Substitutions in a nanobody designed against bacterial methylmalonyl-CoA mutase

The starting design was a 113-residue nanobody, modelled against helices and loops of a bacterial methylmalonyl-CoA mutase using all three CDRs and part of its framework. Residues are numbered sequentially along each chain, not by an antibody scheme.

Target sequence: MGVSAVVAALRGRKAIVTKLGMDAHWRGAIVVANALRDAGMDVVYLGHTVAAELAAVAVQEDPVLVGLSTLSGNHLTECASVMAAFREAGLDDVVVVAGGTIPPADRAKLLALGVDQVFGVGSPLTSIVDEVAALVTSRTGTP

Starting nanobody: DVQLVESGGGLVQPGGSLRLSCAASESIVSRYNMAWYRQGPGEQRELVAVIQVSGSIDYADSVKGRFTISRDNAKNMVYLLMSNLRPEDTAVYYCNRLSRGPWGQGTQVTVSS

The two are predicted to dock like this:
């Protein structure tokens, strides 16, 4: 499986990238959104959202991927609310990833909530795109 | 509709071993990150182990070194090999697509002398 072939499977697919809550940290979310656009995705970038608003946008946009930018202190509560809202809305097939200043000890807790992957500080951008592409390809099934 | 059937639980003495199996009704094991959870008496369900579609594995600290998660994509099966079992491992064990439901009935593991 070549890197370009896996990433090419993202072309034309829709993603939502959002910052959760009132957190002012912007750096990683915008960079990731731009990298996904460079890979050919149709990215809807939301500023700050809350779980109910995000779920409503996801129902309308029908994305294959939702990327959550969150920070230490609120990340568990915010992600739990998003995953509950997604389940309520029937969004079980959407790949959900989280990033930001997340303590390494909380990775297992986020996975337990249903977040598919957690990207910590220092994750290379190319690794993020490659892992997202693999998850999306697996989740949606190759024809 | 996704159905998950857990099996392989039982009564075992401390230090013993068990192998849990999870049979999925559809070809989901290759499409989703899969996990084992457990729920002890009066406790909330907690994550035990995750195996990602990439093959990456995460364990809860309480079971690391003693439990092994694996899967067989062709058979649509997920496994949990449990070794050196302790009374605190007593719980109903469930597999799931990272809490995306639906949940099976689980399989009871009881570690008691």
């Amino acid at each position: 499986m070549g890197v370009s072939a896996v990433v090419a499977a993202l072309r034309g697919r829709k993603a939502i990238v959002t910052k959760l809550g009132m957190d002012a940290h912007w750096r990683g979310a915008i960079v990731v959104a731009n990298a996904l656009r460079d890979a050919g995705m149709d990215v809807v970038y939301l500023g700050h959202t809350v779980a109910a608003e995000l779920a409503a946008v996801a129902v309308q946009e029908d994305p294959v991927l939702v990327g959550l930018s969150t920070l230490s202190g609120n990340h568990l509560t915010e992600c739990a609310s998003v995953m509950a809202a997604f389940r309520e809305a029937g969004l079980d097939d959407v790949v959900v990833v989280a990033g930001g200043t997340i303590p390494p000890a909380d990775r297992a807790k986020l996975l337990a909530l249903g977040v598919d992957q957690v990207f910590g500080v220092g994750s290379p951008l190319t690794s993020i795109v490659d892992e997202v592409a693999a998850l999306v390809t697996s989740r949606t099934g190759t024809p | 509709d996704v159905q998950l059937v857990e099996s392989g639980g039982g009564l075992v003495q401390p230090g013993g071993s068990l192998r849990l199996s999870c049979a999925a009704s559809e070809s989901i094991v290759s499409r989703y990150n899969m996990a084992w959870y457990r729920q002890g008496p009066g406790e909330q369900r907690e994550l035990v182990a995750v195996i990602q579609v990439s093959g990456s594995i995460d364990y809860a600290d309480s079971v690391k070194g003693r439990f092994t998660i694996s899967r067989d994509n062709a058979k649509n099966m997920v496994y949990l090999l449990m070794s050196n079992l302790r009374p605190e491992d007593t719980a109903v064990y469930y597999c799931n697509r990272l809490s995306r439901g639906p949940w099976g009935q689980g399989t009871q593991v009881t570690v008691s002398s």

In CDR1, R31 and Y32 lay against the target's S138, R139 and D93. CDR2 and framework residues Y37 and L47 covered the target helix bearing R107, A108, L111 and A112. CDR3 followed the adjoining loops, where its R100 bonded to backbone groups and formed a salt bridge with the target's D116. All structures, and every verdict on binding, came from computation rather than experiment. Each variant carried one substitution in the parent, the best design up to that point.

The CDR2 substitution D58Y was predicted to weaken binding. Aspartate had formed a salt bridge with the target's R107 and touched L111, whereas tyrosine rested against A108. A new salt bridge between the binder's R97 and the target's D93 apparently did not make up for leaving R107 without this partner.

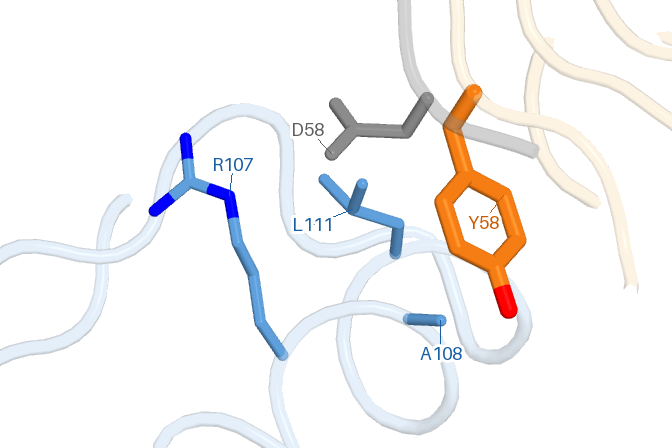
D58Y near target R107, A108 and L111, with the old side chain gray, the new one orange and target residues blue. Dashes in these pictures mark polar contacts in a single prediction; the description keeps to bonds found in a majority of the models.

S99G, in CDR3, was computed to be favorable. Serine had hydrogen-bonded to the backbone of the target's A112, while glycine only grazed R87. The contacts do not explain the gain, although glycine can adopt backbone angles that are difficult for other residues and may have eased the loop's fit. This variant became the parent.

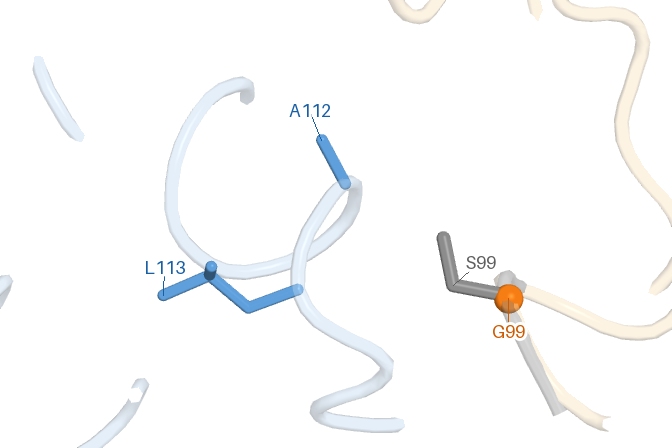
S99G beside target A112 and L113.

With Y32F in CDR1, predicted binding was essentially unchanged. Tyrosine had hydrogen-bonded to the target's D93 and lain against R139. Phenylalanine, lacking the hydroxyl, lost the bond but touched both residues, suggesting that the ring mattered more. The parent kept its tyrosine.

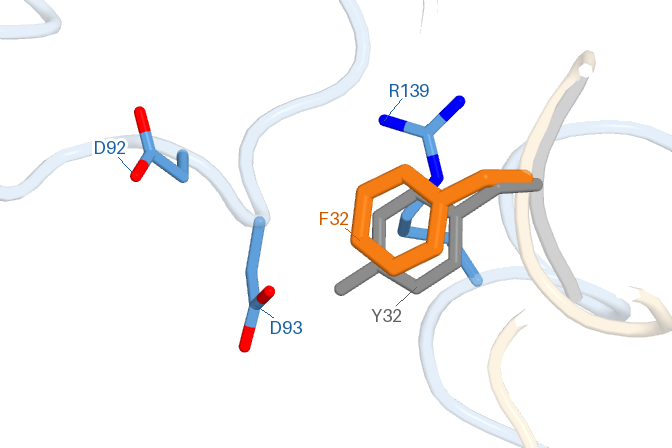
Y32F with target D92, D93 and R139.

D58Y, now made in the parent carrying G99, was predicted to weaken binding greatly. Tyrosine again traded the R107 salt bridge and L111 contact for a contact with A108, and this time the binder's V50 also parted from L111. The bulky ring may have disturbed the seating of CDR2 on the target helix.

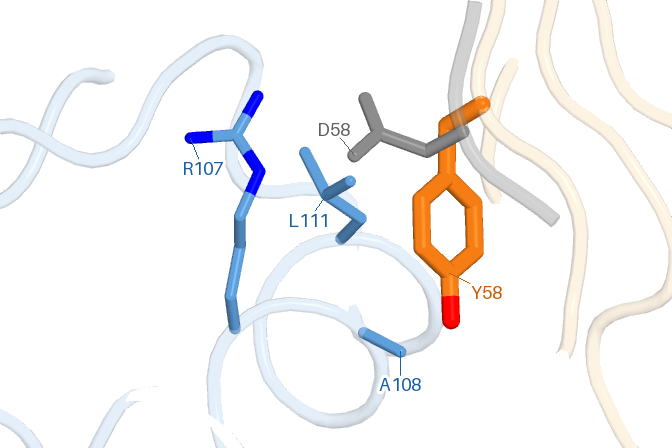
D58Y alongside target R107, A108 and L111.

The CDR1 variant R31W was predicted to bind far worse. Arginine had rested on the target's S138 while its backbone hydrogen-bonded to R139. With tryptophan, no reliable binding arrangement emerged, so there were no new contacts to compare. A broad, rigid ring may be hard to accommodate where a flexible chain had fitted.

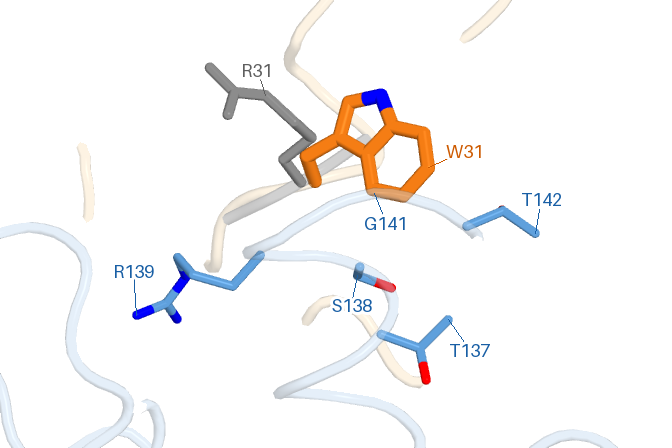
R31W laid onto the earlier design's pose, near target S138, R139 and T142.

R31V was also computed to be strongly unfavorable, and its position on the target was likewise uncertain. Valine could in principle make the same backbone bonds to R139, so the side chain seemed to matter too. Since both a large and a small hydrophobic residue fared badly, arginine's reach, flexibility or charge may have been important.

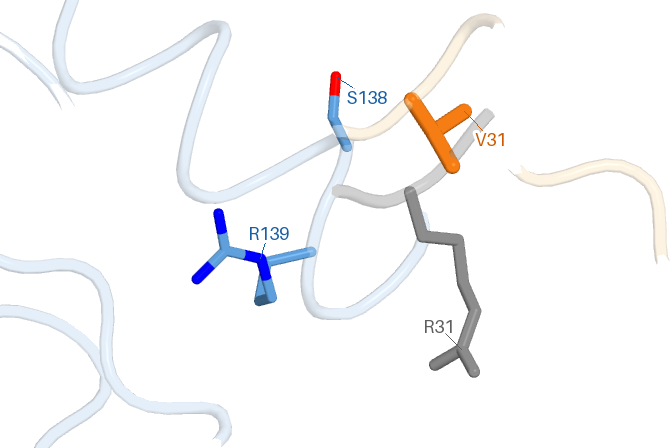
R31V next to target S138 and R139.

In CDR3, L98H sharply reduced predicted binding. Leucine had touched only the target's G114. Histidine hydrogen-bonded to the backbone of L111 and touched L111, G114 and D116, but the binder's V50 lost contact with L111 and its R100 no longer rested against D92. The ring probably made its extra contacts at the expense of the surrounding fit.

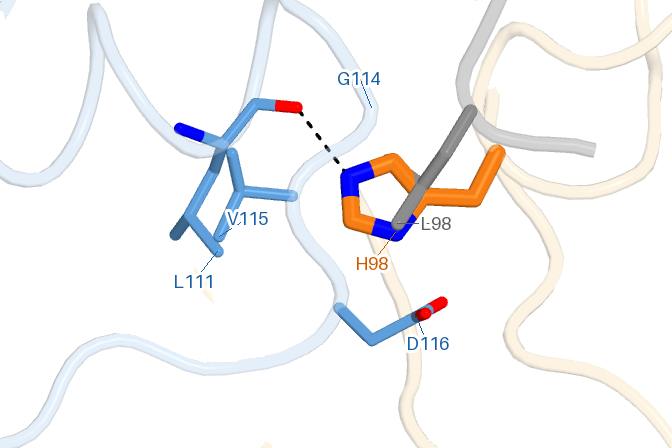
L98H among target L111, G114, V115 and D116.

L98I was predicted to bind much worse as well. In place of leucine's contact with G114, there was no trustworthy model of the complex. Isoleucine is the same size as leucine but branches nearer the backbone, which could be awkward where the two chains approach closely.

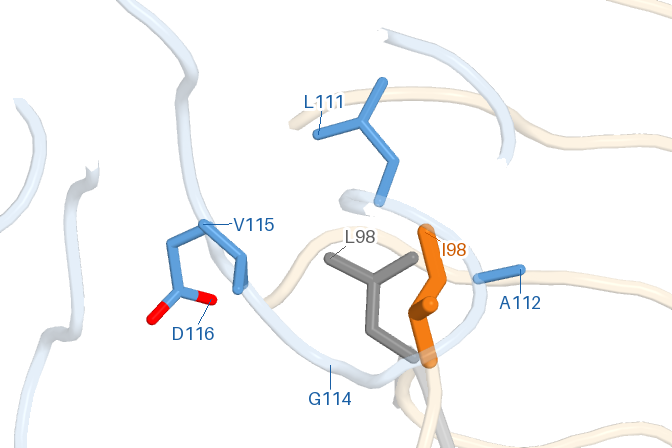
L98I near target L111, G114 and D116.

Predicted binding was improved by L98S. Serine hydrogen-bonded to the backbone of the target's L111, and its own backbone bonded to that of G114. Histidine had also bonded to L111, so serine's advantage probably lay in doing so with little bulk. Elsewhere, the binder's Q52 gained a hydrogen bond to R107 and a contact with L111, and D58 exchanged its L111 contact for one with A108. The binder's V53 drew away from S138, and its R100 stopped resting against D92. The substitution was carried forward.

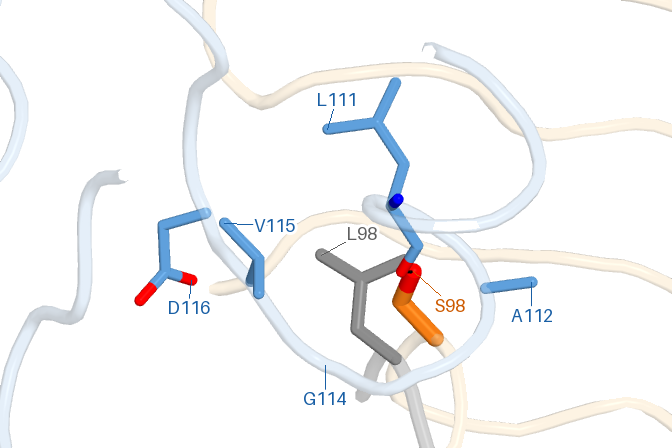
L98S with target L111, A112 and G114.

Y32K was computed to be highly unfavorable. Tyrosine's contacts with the target's D93 and R139 gave way to a complex that could not be placed with confidence. Although lysine might have paired with D93, it lacked a flat ring and would have brought positive charge near R139.

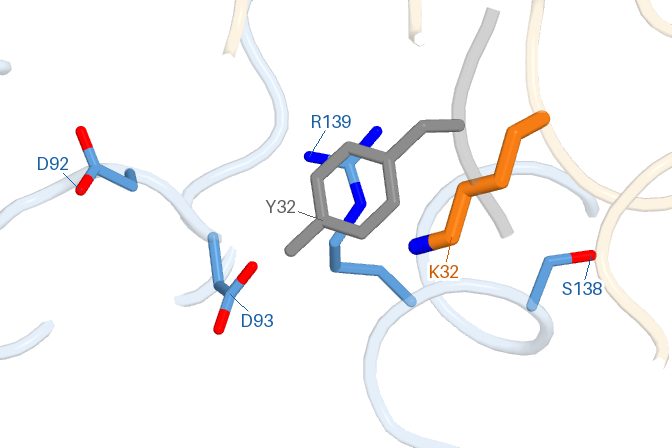
Y32K near target D92, D93 and R139.

Removing the same side chain, in Y32G, was predicted to weaken binding severely. Glycine lost the bond to D93 and scarcely reached R139. The binder's R97 formed a salt bridge with D93 and its R100 touched G114, but neither appeared to replace the ring. Added flexibility in CDR1 may also have been costly.

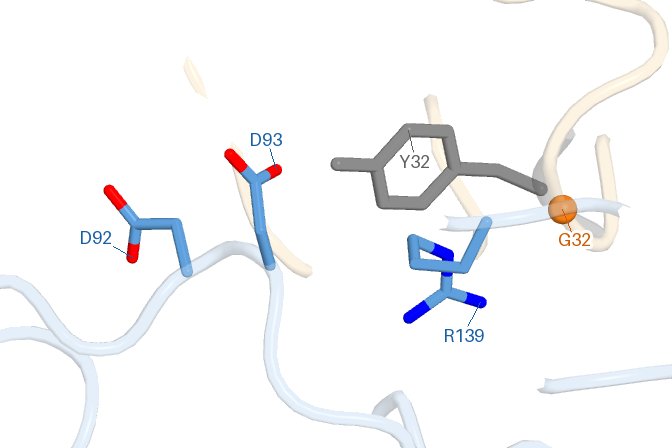
Y32G with target D92, D93 and R139.

The variant D58T was predicted to bind better, and it became the parent. Aspartate's salt bridge to the target's R107 and contact with A108 were replaced by a hydrogen bond from threonine to R107. Taken with the tyrosine variants, this suggested that a compact polar partner for R107 mattered more than a negative charge. The contacts alone do not show why threonine surpassed aspartate.

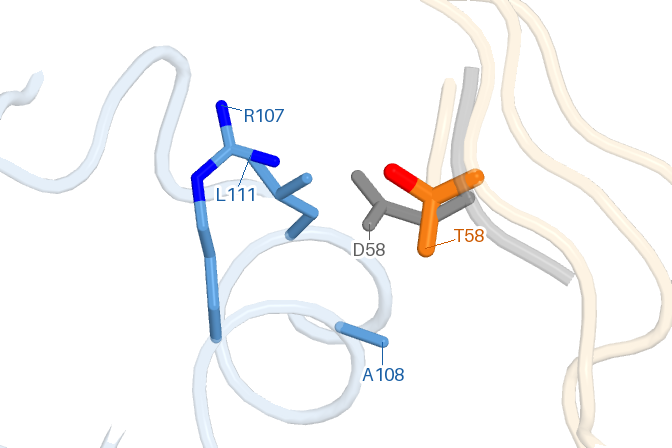
D58T beside target R107, A108 and L111.

Q52V, in CDR2, reduced predicted binding. Glutamine had hydrogen-bonded to the target's R107, Q117 and the backbone of D116 while lying against L111. Valine kept only the L111 contact. The likely cost was the loss of the amide, which can both donate and accept hydrogen bonds. Glutamine was retained.

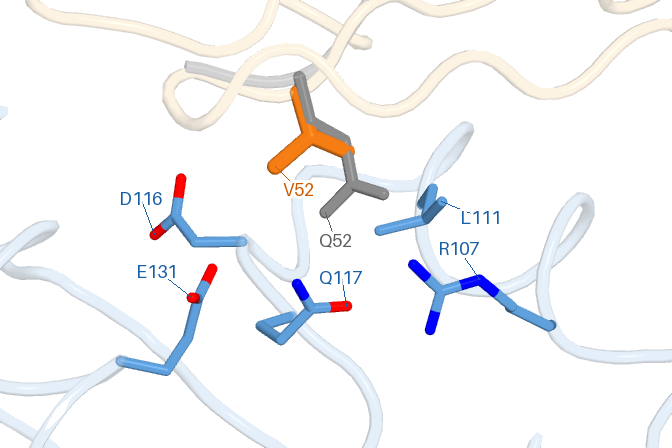
Q52V among target R107, L111, D116 and Q117.

G99Q was computed to be unfavorable. In this parent, glycine's backbone hydrogen-bonded to the target's R87. Glutamine preserved that bond, touched A112 and bonded to its backbone, as the original serine had. Both residues therefore made a bond that glycine lacked and yet fared worse, which hinted that loop conformation outweighed contact here.

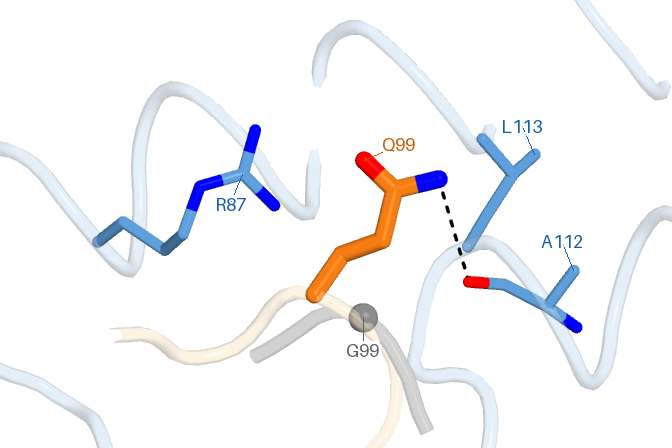
G99Q near target R87, A112 and L113.

Y32F, repeated in the parent carrying T58, S98 and G99, had little effect on predicted binding. Phenylalanine once more gave up the hydrogen bond to D93 while touching D93 and R139, consistent with a dispensable hydroxyl. Tyrosine stayed in place.

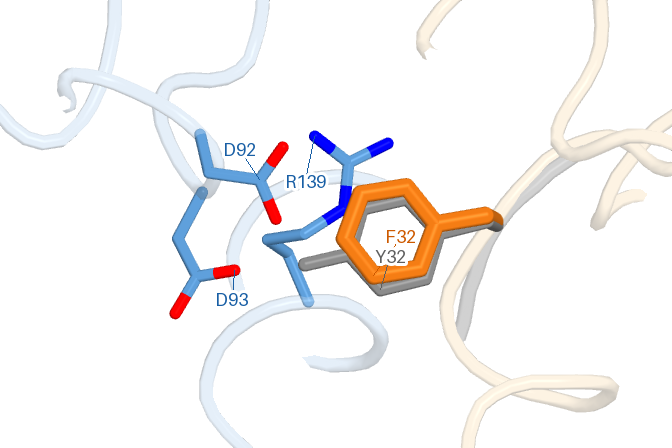
Y32F beside target D92, D93 and R139.

The best design overall combined S99G, L98S and D58T. It was predicted to bind far better than the starting nanobody, and its interface was modelled with confidence.

Final nanobody: DVQLVESGGGLVQPGGSLRLSCAASESIVSRYNMAWYRQGPGEQRELVAVIQVSGSITYADSVKGRFTISRDNAKNMVYLLMSNLRPEDTAVYYCNRSGRGPWGQGTQVTVSS

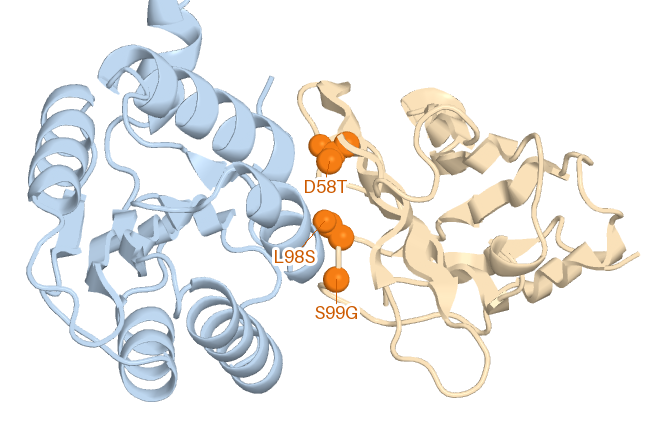
The whole final complex, with the target pale blue, the binder pale orange and side chains that differ from the start as orange spheres.

Against this target, the predictions favored close polar contact over added bulk. In CDR1, they favored arginine at 31 and an aromatic ring at 32, both against the target's R139. In CDR2, they favored glutamine at 52, linking R107, D116 and Q117, and a small hydrogen-bonding partner for R107 at 58. In CDR3, serine at 98 suited the target backbone at L111 and G114, with glycine preferred at 99. The binder's Y37, L47 and V50 covered A108, L111 and A112, and its R100 paired with D116 and bonded to nearby loops, although none of these was varied. The predictions argued against tryptophan or valine at 31, loss of the ring at 32, loss of the amide at 52, tyrosine at 58, bulky or branched residues at 98, and serine or glutamine at 99, even where a substitution added contacts.